User: The target is beta-hydroxyacyl-ACP dehydratase from unclassified Candidatus Omnitrophota.

Target sequence: MRWDLIDRFEVLKKGEYSRAKKHFTGKEDFFSEHFSGQPLVPEPLFIEMIAQTGGVLLGLGIDFKKEVILAKVAKARFFRPVAPPCHFTVEALIDEQREEGAWISGTIKLEDTPVAEATLLLVTMDSLTGGKNGRIVFNDTFLRHFDVYQVARMSEVLK

Starting minibinder: SKEELKKIRIENFDKNREKIREKLIEKGFPDEEIDMDKVKELFIKALDILLDSGEYDASVLFFLI

A model of the two together, with the target as the first chain:
């Protein structure tokens, strides 16, 4: 499933900030590709988690009318190896937004301990299909799965 | 220069169009719906943002989130 790297969004402050949660049990398929008795979360997955957390935030700001592409990883730091089981908090901030996309700063924590951070360029792309086929990433399945507008509405109340 | 780097990156895009298309299909874009001229336009927009930000040692990725 495309959205296997996010369990839920806790906060979606349009144009500003998002927070998501993710749990790995250790039974996920990508752990079986490691050898030895203690697999680690692959560092590229941290980048993908930040990109999805920031990408949904950017998509919300444009009412999911465009798709979002990860165009660049400008800075990435990985502070420590992480073994499952693990629960992550993933946060994203919009640093600079243009019509074409945005720079995103993201962090991943185990509880309060930082494990990764990255600065990403995300860009937006018009859907090529419009009507019949709709959007590929930000489709009806996505909208039902995460309930993003309700999370965003509740995030506005909390200010 | 920025202009020379941009030109080289665009030439590399054109050289690798089919590989880029295959990567997009792998990431979930339907084959019939990919307009590689639109993808190139997106690539150039991303490259302009990177160069304006002073990021000269950057390659542009195409990961559908």
């Amino acid at each position: 499933m495309r959205w296997d790297l996010i369990d839920r969004f806790e906060v979606l402050k349009k144009g500003e900030y998002s927070r998501a949660k993710k749990h790995f049990t250790g039974k996920e398929d990508f752990f079986s590709e490691h050898f030895s008795g203690q697999p680690l979360v692959p560092e590229p997955l941290f980048i993908e988690m930040i990109a999805q957390t920031g990408g949904v935030l950017l998509g919300l700001g444009i009412d999911f009318k465009k798709e979002v592409i990860l165009a660049k990883v400008a800075k990435a730091r990985f502070f420590r190896p992480v073994a499952p089981p693990c629960h992550f908090t993933v946060e994203a901030l919009i640093d600079e937004q243009r019509e074409e996309g945005a720079w995103i700063s993201g962090t991943i924590k185990l509880e309060d301990t930082p494990v990764a951070e990255a600065t990403l360029l995300l860009v937006t792309m018009d859907s090529l299909t419009g009507g019949k086929n709709g959007r590929i990433v930000f489709n009806d399945t996505f909208l039902r799965h995460f309930d993003v507008y309700q999370v965003a509405r509740m995030s506005e109340v909390l200010k | 220069s920025k202009e020379e780097l941009k030109k080289i990156r665009i030439e590399n895009f054109d050289k690798n169009r089919e590989k880029i298309r295959e990567k997009l299909i792998e990431k979930g874009f339907p084959d019939e719906e990919i307009d590689m001229d639109k993808v190139k336009e997106l690539f150039i927009k991303a490259l302009d943002i990177l160069l304006d930000s002073g990021e000269y040692d950057a390659s542009v990725l195409f990961f559908l989130i």

Model: All structures and binding outcomes here are computed predictions, not measurements.

User: Is the binder mutant p.Ile34Leu + p.Ile49Arg predicted to bind better or worse than the starting design?

Model: The start has no reliable pose, so the contacts of loop residue Ile34 and helix 2 residue Ile49 are unknown. The mutant is predicted to bind worse. Its placement is also uncertain, so contacts cannot explain why.

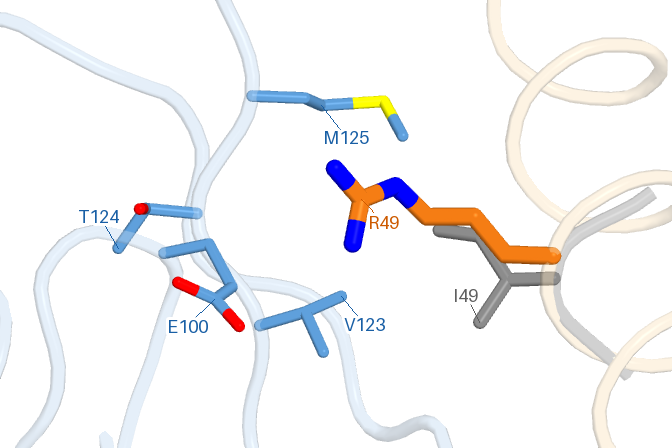
Binder p.Ile49Arg near target Glu100, Val123, Thr124 and Met125, parent overlaid on the mutant's pose, with the old side chain gray, the new orange and target residues blue. In every panel, a dashed line is a polar contact in that particular model; the text goes by what most predictions agree on, which may be fewer bonds.

User: How should p.Asp57Lys + p.Phe62Leu + p.Leu64Tyr + p.Ile65Leu rank against the parent, meaning the best design so far?

Model: These sit in the binder's C-terminal loop, with no established contacts. The prediction puts the mutant below the parent, again without a dependable pose to interpret.

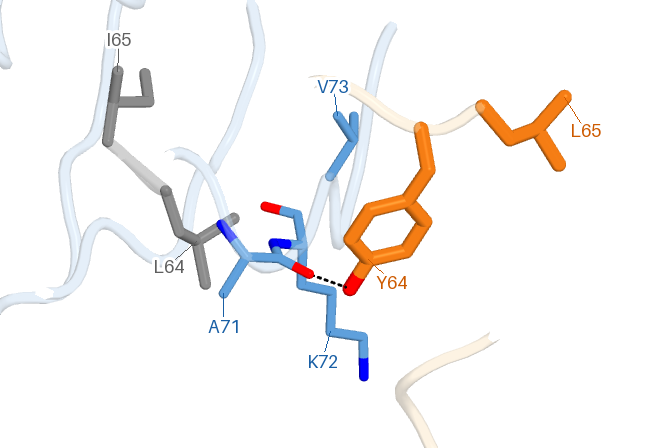
Binder p.Leu64Tyr + p.Ile65Leu, overlaid near target Ala71, Lys72 and Val73.

User: Is p.Leu42Phe + p.Lys45Ile worth making?

Model: Both lie in helix 2, their partners unknown. Probably, yes: a gain in binding is predicted, and this becomes the parent. A credible pose appears, with Phe42 against target Ile69, Ala71, Val123, Met125 and Leu128, and Ile45 against target Glu100 and Val123. A larger ring and a nonpolar replacement for lysine plausibly suit this mostly hydrophobic patch, though neither can be credited alone.

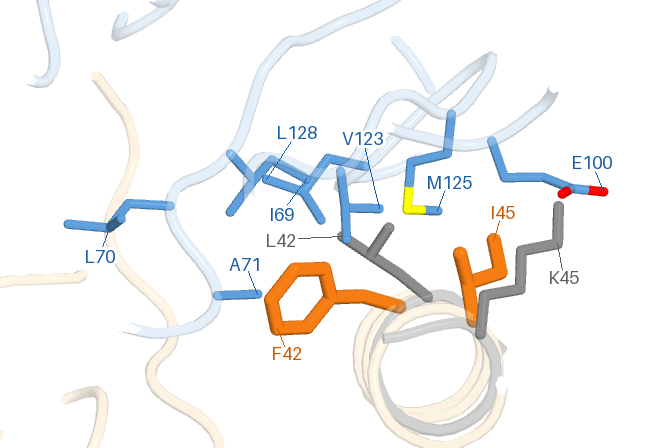
Binder p.Leu42Phe + p.Lys45Ile with target Ile69, Leu70, Ala71, Glu100, Val123, Met125 and Leu128.

User: Is predicted binding lower or higher after p.Phe42Leu + p.Ile65Val?

Model: Phe42 covers that patch, while terminal Ile65 rests on target Ala51, Val68, Leu122 and Phe138. Predicted binding is lower. Leu42 loses target Ala71, Val65 only grazes target Arg2 and Val137, and binder Asp35 leaves target Thr129. Reduced nonpolar packing may be responsible, but the two mutations cannot be separated.

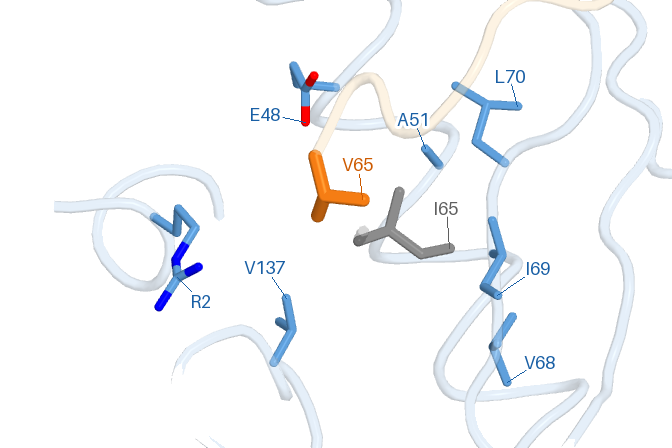
Binder p.Ile65Val with target Arg2, Ala51, Val68 and Val137.

User: Can p.Phe29Tyr be regarded as beneficial?

Model: Loop residue Phe29 has no consistent target contact. The mutation is predicted to be inconsequential, so the parent stays. Tyr29 reaches target Leu128 and Thr129, while binder Leu64 and Ile65 gain target Arg135 and Ile69, respectively. These extra contacts apparently add little.

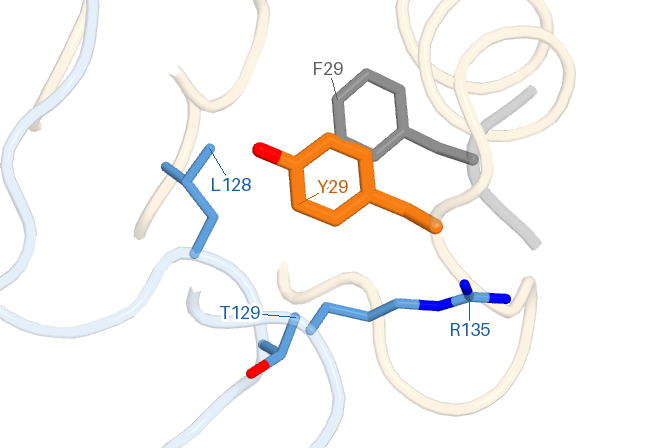
Binder p.Phe29Tyr with target Leu128, Thr129 and Arg135.

User: Is the binder expected to be worse after p.Lys38Glu + p.Ala46Ser + p.Leu50Val + p.Asp52Lys?

Model: Along helix 2, Lys38 meets target Met125 and Leu128, and Ala46 skims target Ala71, Leu121 and Val123. Leu50 contacts target Lys72, Trp103 and Leu121, and Asp52 forms a salt bridge with target Arg98. Yes, predicted binding is far worse, and no reliable pose remains. Placing lysine near that arginine and shortening Leu50 could both contribute.

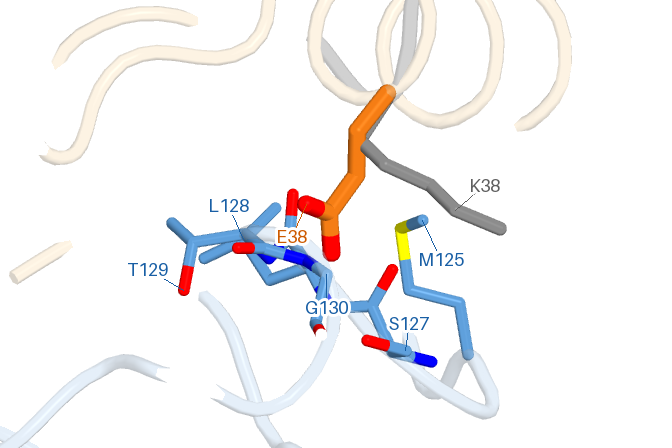
Binder p.Lys38Glu, overlaid on the parent's pose near target Met125, Ser127 and Leu128.

User: Would p.Ile45Val + p.Leu64Phe be expected to bind better or worse?

Model: Ile45 touches target Glu100 and Val123, and the Leu64 backbone hydrogen-bonds to target Arg2. Worse binding is expected. Val45 keeps only Glu100, Phe64 merely brushes target Arg2 and Val137, and binder Lys38 loses target Met125. Valine may be too short, or the ring may fit poorly.

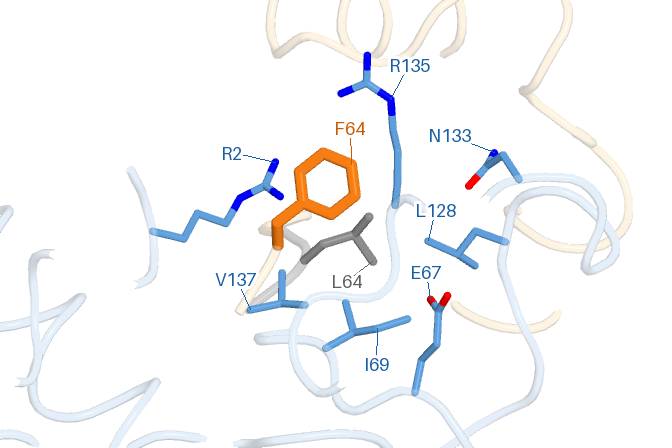
Binder p.Leu64Phe with target Arg2, Glu67, Ile69 and Val137.

User: Where does p.Lys38Glu + p.Leu61Asn rank?

Model: Lys38 lies against target Met125 and Leu128. Loop residue Leu61 contacts target Leu70, Ala71 and Lys72, pairing backbones with Ala71. The mutant is predicted to rank below the parent. Glu38 retains only Leu128, and Asn61 keeps the backbone bond without the packing. Binder Ile65 trades target Leu122 for Ile69 and Leu70, and binder Asp35 loses target Thr129. The new side chains probably offer too little nonpolar surface.

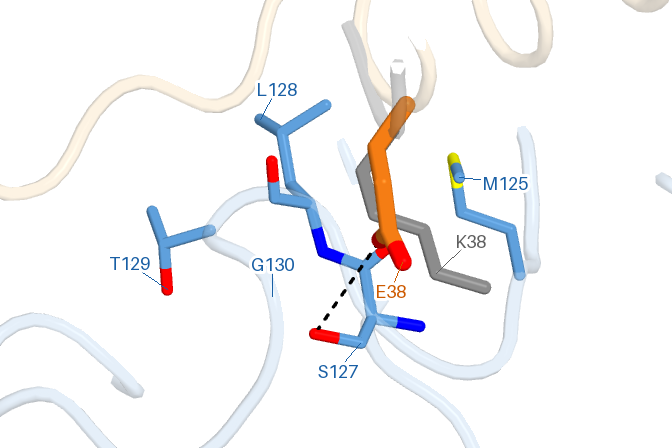
Binder p.Lys38Glu with target Met125, Leu128 and Thr129.

User: I'm thinking about p.Ser59Tyr. Worth it?

Model: Loop residue Ser59 hydrogen-bonds to target Lys72 through both backbone and side chain. Probably not; binding is predicted to fall. Tyr59 only grazes target Ala71 and Lys72, binder Asp57 loses its salt bridge to Lys72, and binder Leu61 loses its packing against both. A small polar residue seems to let this stretch sit close.

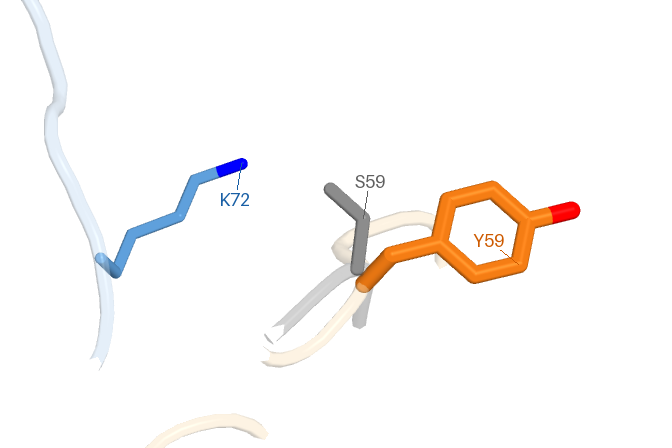
Binder p.Ser59Tyr with target Lys72.

User: Is computed binding lower or higher with p.Glu33Tyr + p.Asp35Gln + p.Leu61Ile + p.Phe63Gln?

Model: Among these loop residues, Glu33 forms a salt bridge with target Arg135, Asp35 touches target Thr129, and Leu61 lies along target Leu70 to Lys72. Phe63 contacts target Glu48 and Leu70, pairing backbones with the latter. Computed binding is much lower, with no trustworthy pose. Losing a charge pair and nonpolar packing together is a plausible cause.

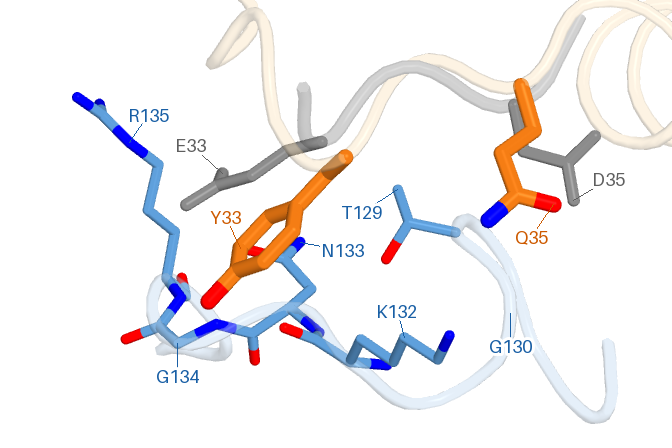
Binder p.Glu33Tyr + p.Asp35Gln, overlaid on the parent's pose near target Thr129, Lys132 and Arg135.

User: Is p.Lys38Ser + p.Phe42His + p.Phe63Met + p.Leu64Met beneficial?

Model: Lys38 and Phe42 share target Met125 and Leu128, Phe63 meets target Glu48 and Leu70, and Leu64 bonds to target Arg2. No, it is predicted to be strongly detrimental. The pose becomes uncertain. Serine and histidine may cover the hydrophobic patch poorly, although the methionines could also matter.

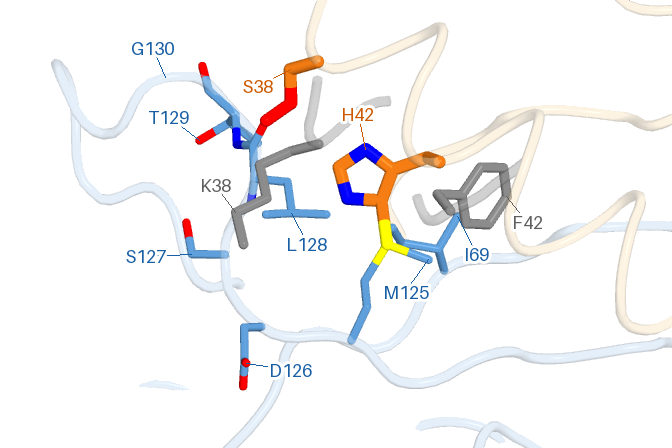
Binder p.Lys38Ser + p.Phe42His with target Ile69, Met125, Asp126 and Leu128.

User: Is p.Val39His + p.Leu61Phe predicted to make a worse binder?

Model: Val39, in helix 2, lightly touches target Leu128, and Leu61 sits on the target strand around Ala71. Yes, modelled binding is far worse. No clear placement survives, perhaps because one or both rings crowd their sites.

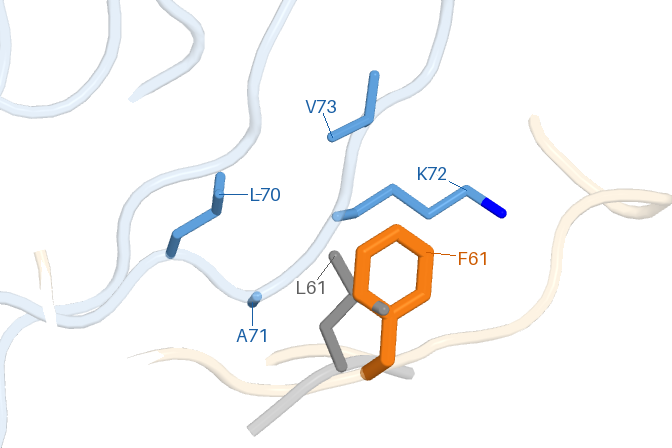
Binder p.Leu61Phe with target Leu70, Ala71, Lys72 and Val73.

User: Is p.Lys38Pro + p.Phe42Gln + p.Ala46Glu + p.Ile65Arg expected to bind better or worse?

Model: Lys38, Phe42 and Ala46 face the patch around target Val123, Met125 and Leu128, while Ile65 meets target Ala51, Val68, Leu122 and Phe138. The prediction is worse binding, without a dependable pose. Proline may disturb the helix, and the other mutations put polar or charged groups where nonpolar ones sit.

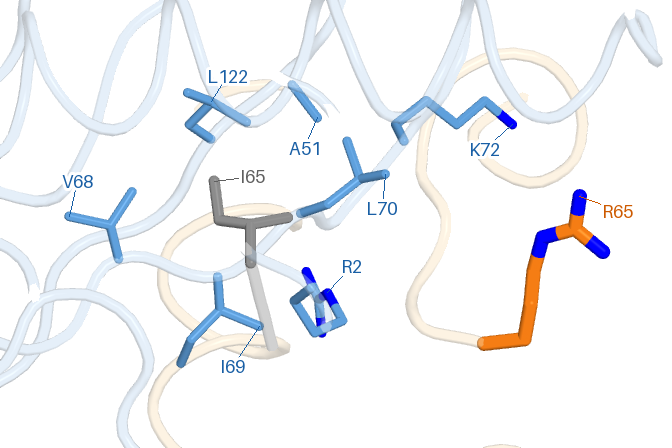
Binder p.Ile65Arg, overlaid on the parent's pose near target Ala51, Val68 and Leu122.

User: How should p.Phe29Tyr + p.Val39Ala + p.Phe42Tyr + p.Ile65Val rank?

Model: Phe29 lacks a steady partner, Val39 grazes target Leu128, Phe42 covers the patch around target Met125, and Ile65 occupies the site by target Ala51 and Val68. The mutant is predicted to rank above the parent and replaces it.

Tyr29 hydrogen-bonds to target Glu67 and contacts target Leu128, Thr129 and Ile136. Ala39 settles against Leu128. Tyr42 lies on target Met125 and Asp126, hydrogen-bonding to the aspartate's backbone and side chain. Val65 touches target Ala51, Gln52, Val68, Ile69 and Leu70, pairing backbones with Val68. Elsewhere, binder Leu24 and Pro30 gain packing, binder Asp35, Lys38 and Glu41 lose some, and binder Lys27 approaches the like-charged target Arg2.

The new hydrogen bonds probably help. Context seems important, since Tyr29 alone changes little and Val65 also appears in a mutant predicted to be weaker.

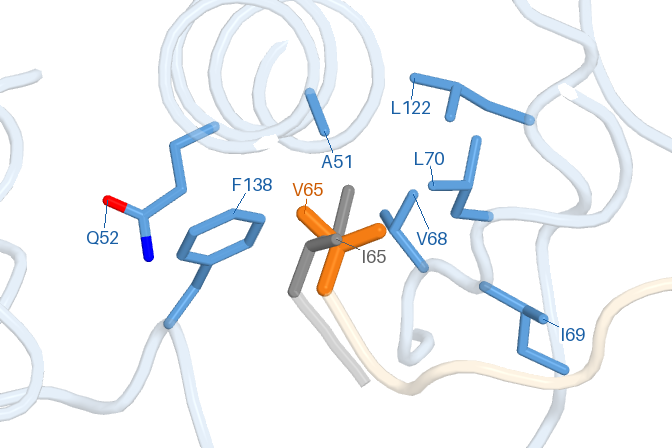
Binder p.Ile65Val with target Ala51, Gln52, Val68, Ile69 and Leu70.

User: Is modelled binding lower or higher after p.Ile34Ala + p.Lys38Leu?

Model: Both residues now rest on target Leu128, and Lys38 hydrogen-bonds to the backbone of target Ser127. Predicted binding is much lower. The binder adopts a different pose, with Ala34 lacking a stable contact and Leu38 on target Val73. The original pair likely helps hold the target loop around Leu128.

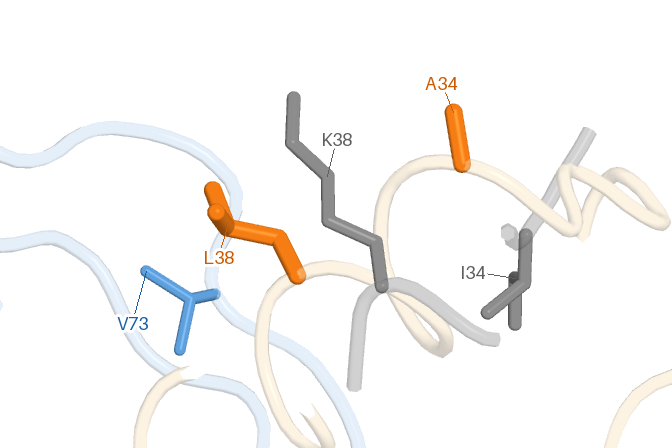
Binder p.Ile34Ala + p.Lys38Leu near target Val73, with the parent overlaid on the mutant's pose.

User: Can p.Phe63Ile be considered beneficial?

Model: Phe63 lies against target Leu70 and pairs with its backbone. Yes, a benefit is predicted, and this becomes the parent. Ile63 keeps both interactions, so the contacts do not explain the gain. Possibly the beta-branched side chain favors the extended shape needed for strand pairing.

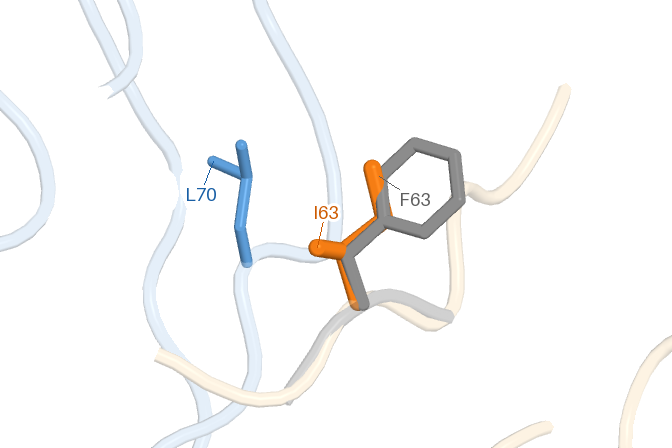
Binder p.Phe63Ile with target Leu70.

User: Is the binder predicted to be worse after p.Asp35Lys?

Model: Asp35 shares a backbone hydrogen bond with target Leu128. Yes, it is expected to bind far worse, and the pose becomes unreliable. Lysine could make the same backbone bond, so that contact is no explanation. Aspartate may instead stabilize the binder's loop leading into helix 2.

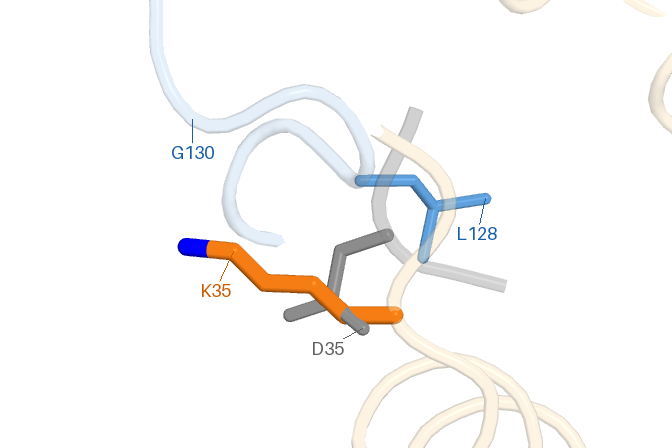
Binder p.Asp35Lys with target Leu128 and Gly130.

User: Is p.Ile49Val + p.Ala58Val + p.Ser59Arg + p.Leu64Thr predicted to bind better or worse?

Model: Ile49 contacts target Arg98 and Leu121, Ala58 has no regular partner, and Ser59 bonds to target Lys72. Leu64 now lies on target Glu67, Ile69, Ile136 and Val137. Computed binding is far worse, with no settled pose. Arginine may crowd or repel Lys72, while Val49 and Thr64 offer less nonpolar surface.

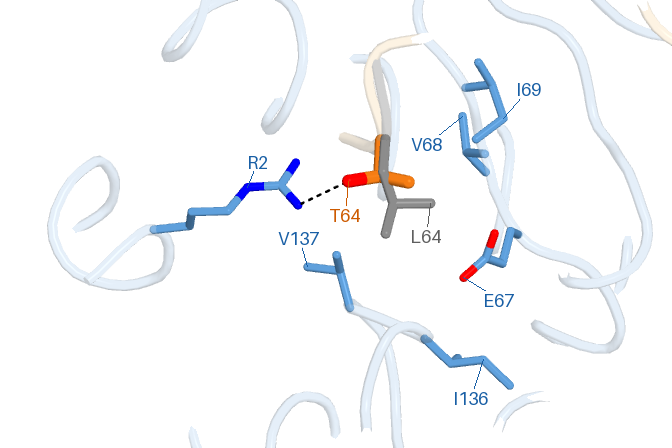
Binder p.Leu64Thr with target Glu67, Ile69, Ile136 and Val137.

User: Where does p.Pro30Ile + p.Glu55Lys + p.Asp57Pro + p.Ile63Leu rank?

Model: All are in loops. Pro30 touches target Thr129, Glu55 contacts target Lys72, Asp57 forms a salt bridge with that lysine, and Ile63 pairs with target Leu70. The prediction places it far below the parent, without a credible pose. Removing both acids near Lys72 is a plausible cause, though moving a proline could also reshape the loops.

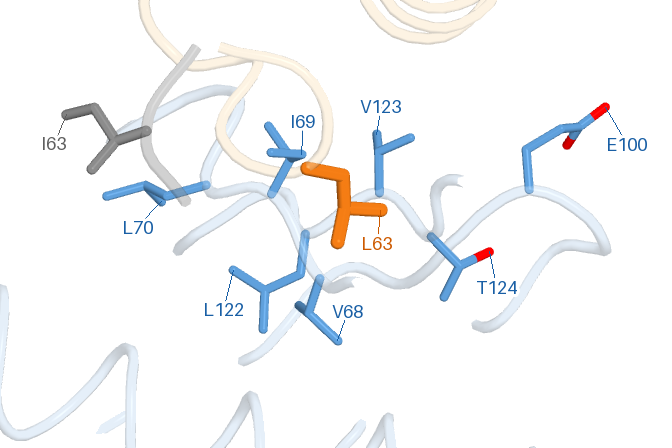
Binder p.Ile63Leu, overlaid on the parent's pose near target Val68, Ile69 and Leu70.

User: Which design is best overall?

Model: The one carrying p.Phe29Tyr + p.Val39Ala + p.Leu42Tyr + p.Lys45Ile + p.Phe63Ile + p.Ile65Val relative to the start. It is predicted to bind far better than the starting design, with a confidently modelled interface.

Final sequence: SKEELKKIRIENFDKNREKIREKLIEKGYPDEEIDMDKAKEYFIIALDILLDSGEYDASVLFILV

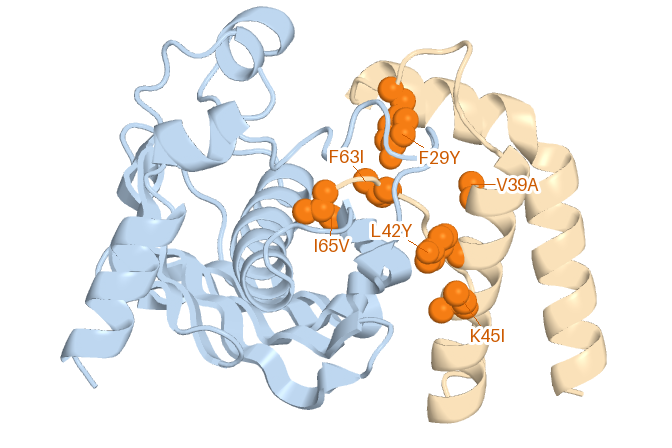
The final complex, with the target pale blue, the binder pale orange and side chains that differ from the start as orange spheres.

User: What does this target want from a binder?

Model: The predictions favor a nonpolar tail along the target's strand, with binder Leu61, Ile63 and Val65 pairing backbones with target Ala71, Leu70 and Val68, and binder Phe62 and Leu64 adding packing. Isoleucine is preferred to phenylalanine at 63. Beside target Lys72, they favor small, polar Ser59 and probably acidic Glu55 and Asp57 on the binder.

Around target Leu128, the favored binder offers Tyr29, Ile34, Asp35, Lys38 and a small Ala39, mixing packing with hydrogen bonds. Its helix 2 presents an aromatic residue at 42, with tyrosine able to bond to target Asp126, followed by nonpolar Ile45, Ile49 and Leu50.

Single mutations argue against lysine at binder position 35 and tyrosine at 59. Less certainly, combined mutations argue against replacing Lys38 or Leu61, removing hydrophobic bulk from 34 or 42, and placing positive charges near target Lys72 or Arg98.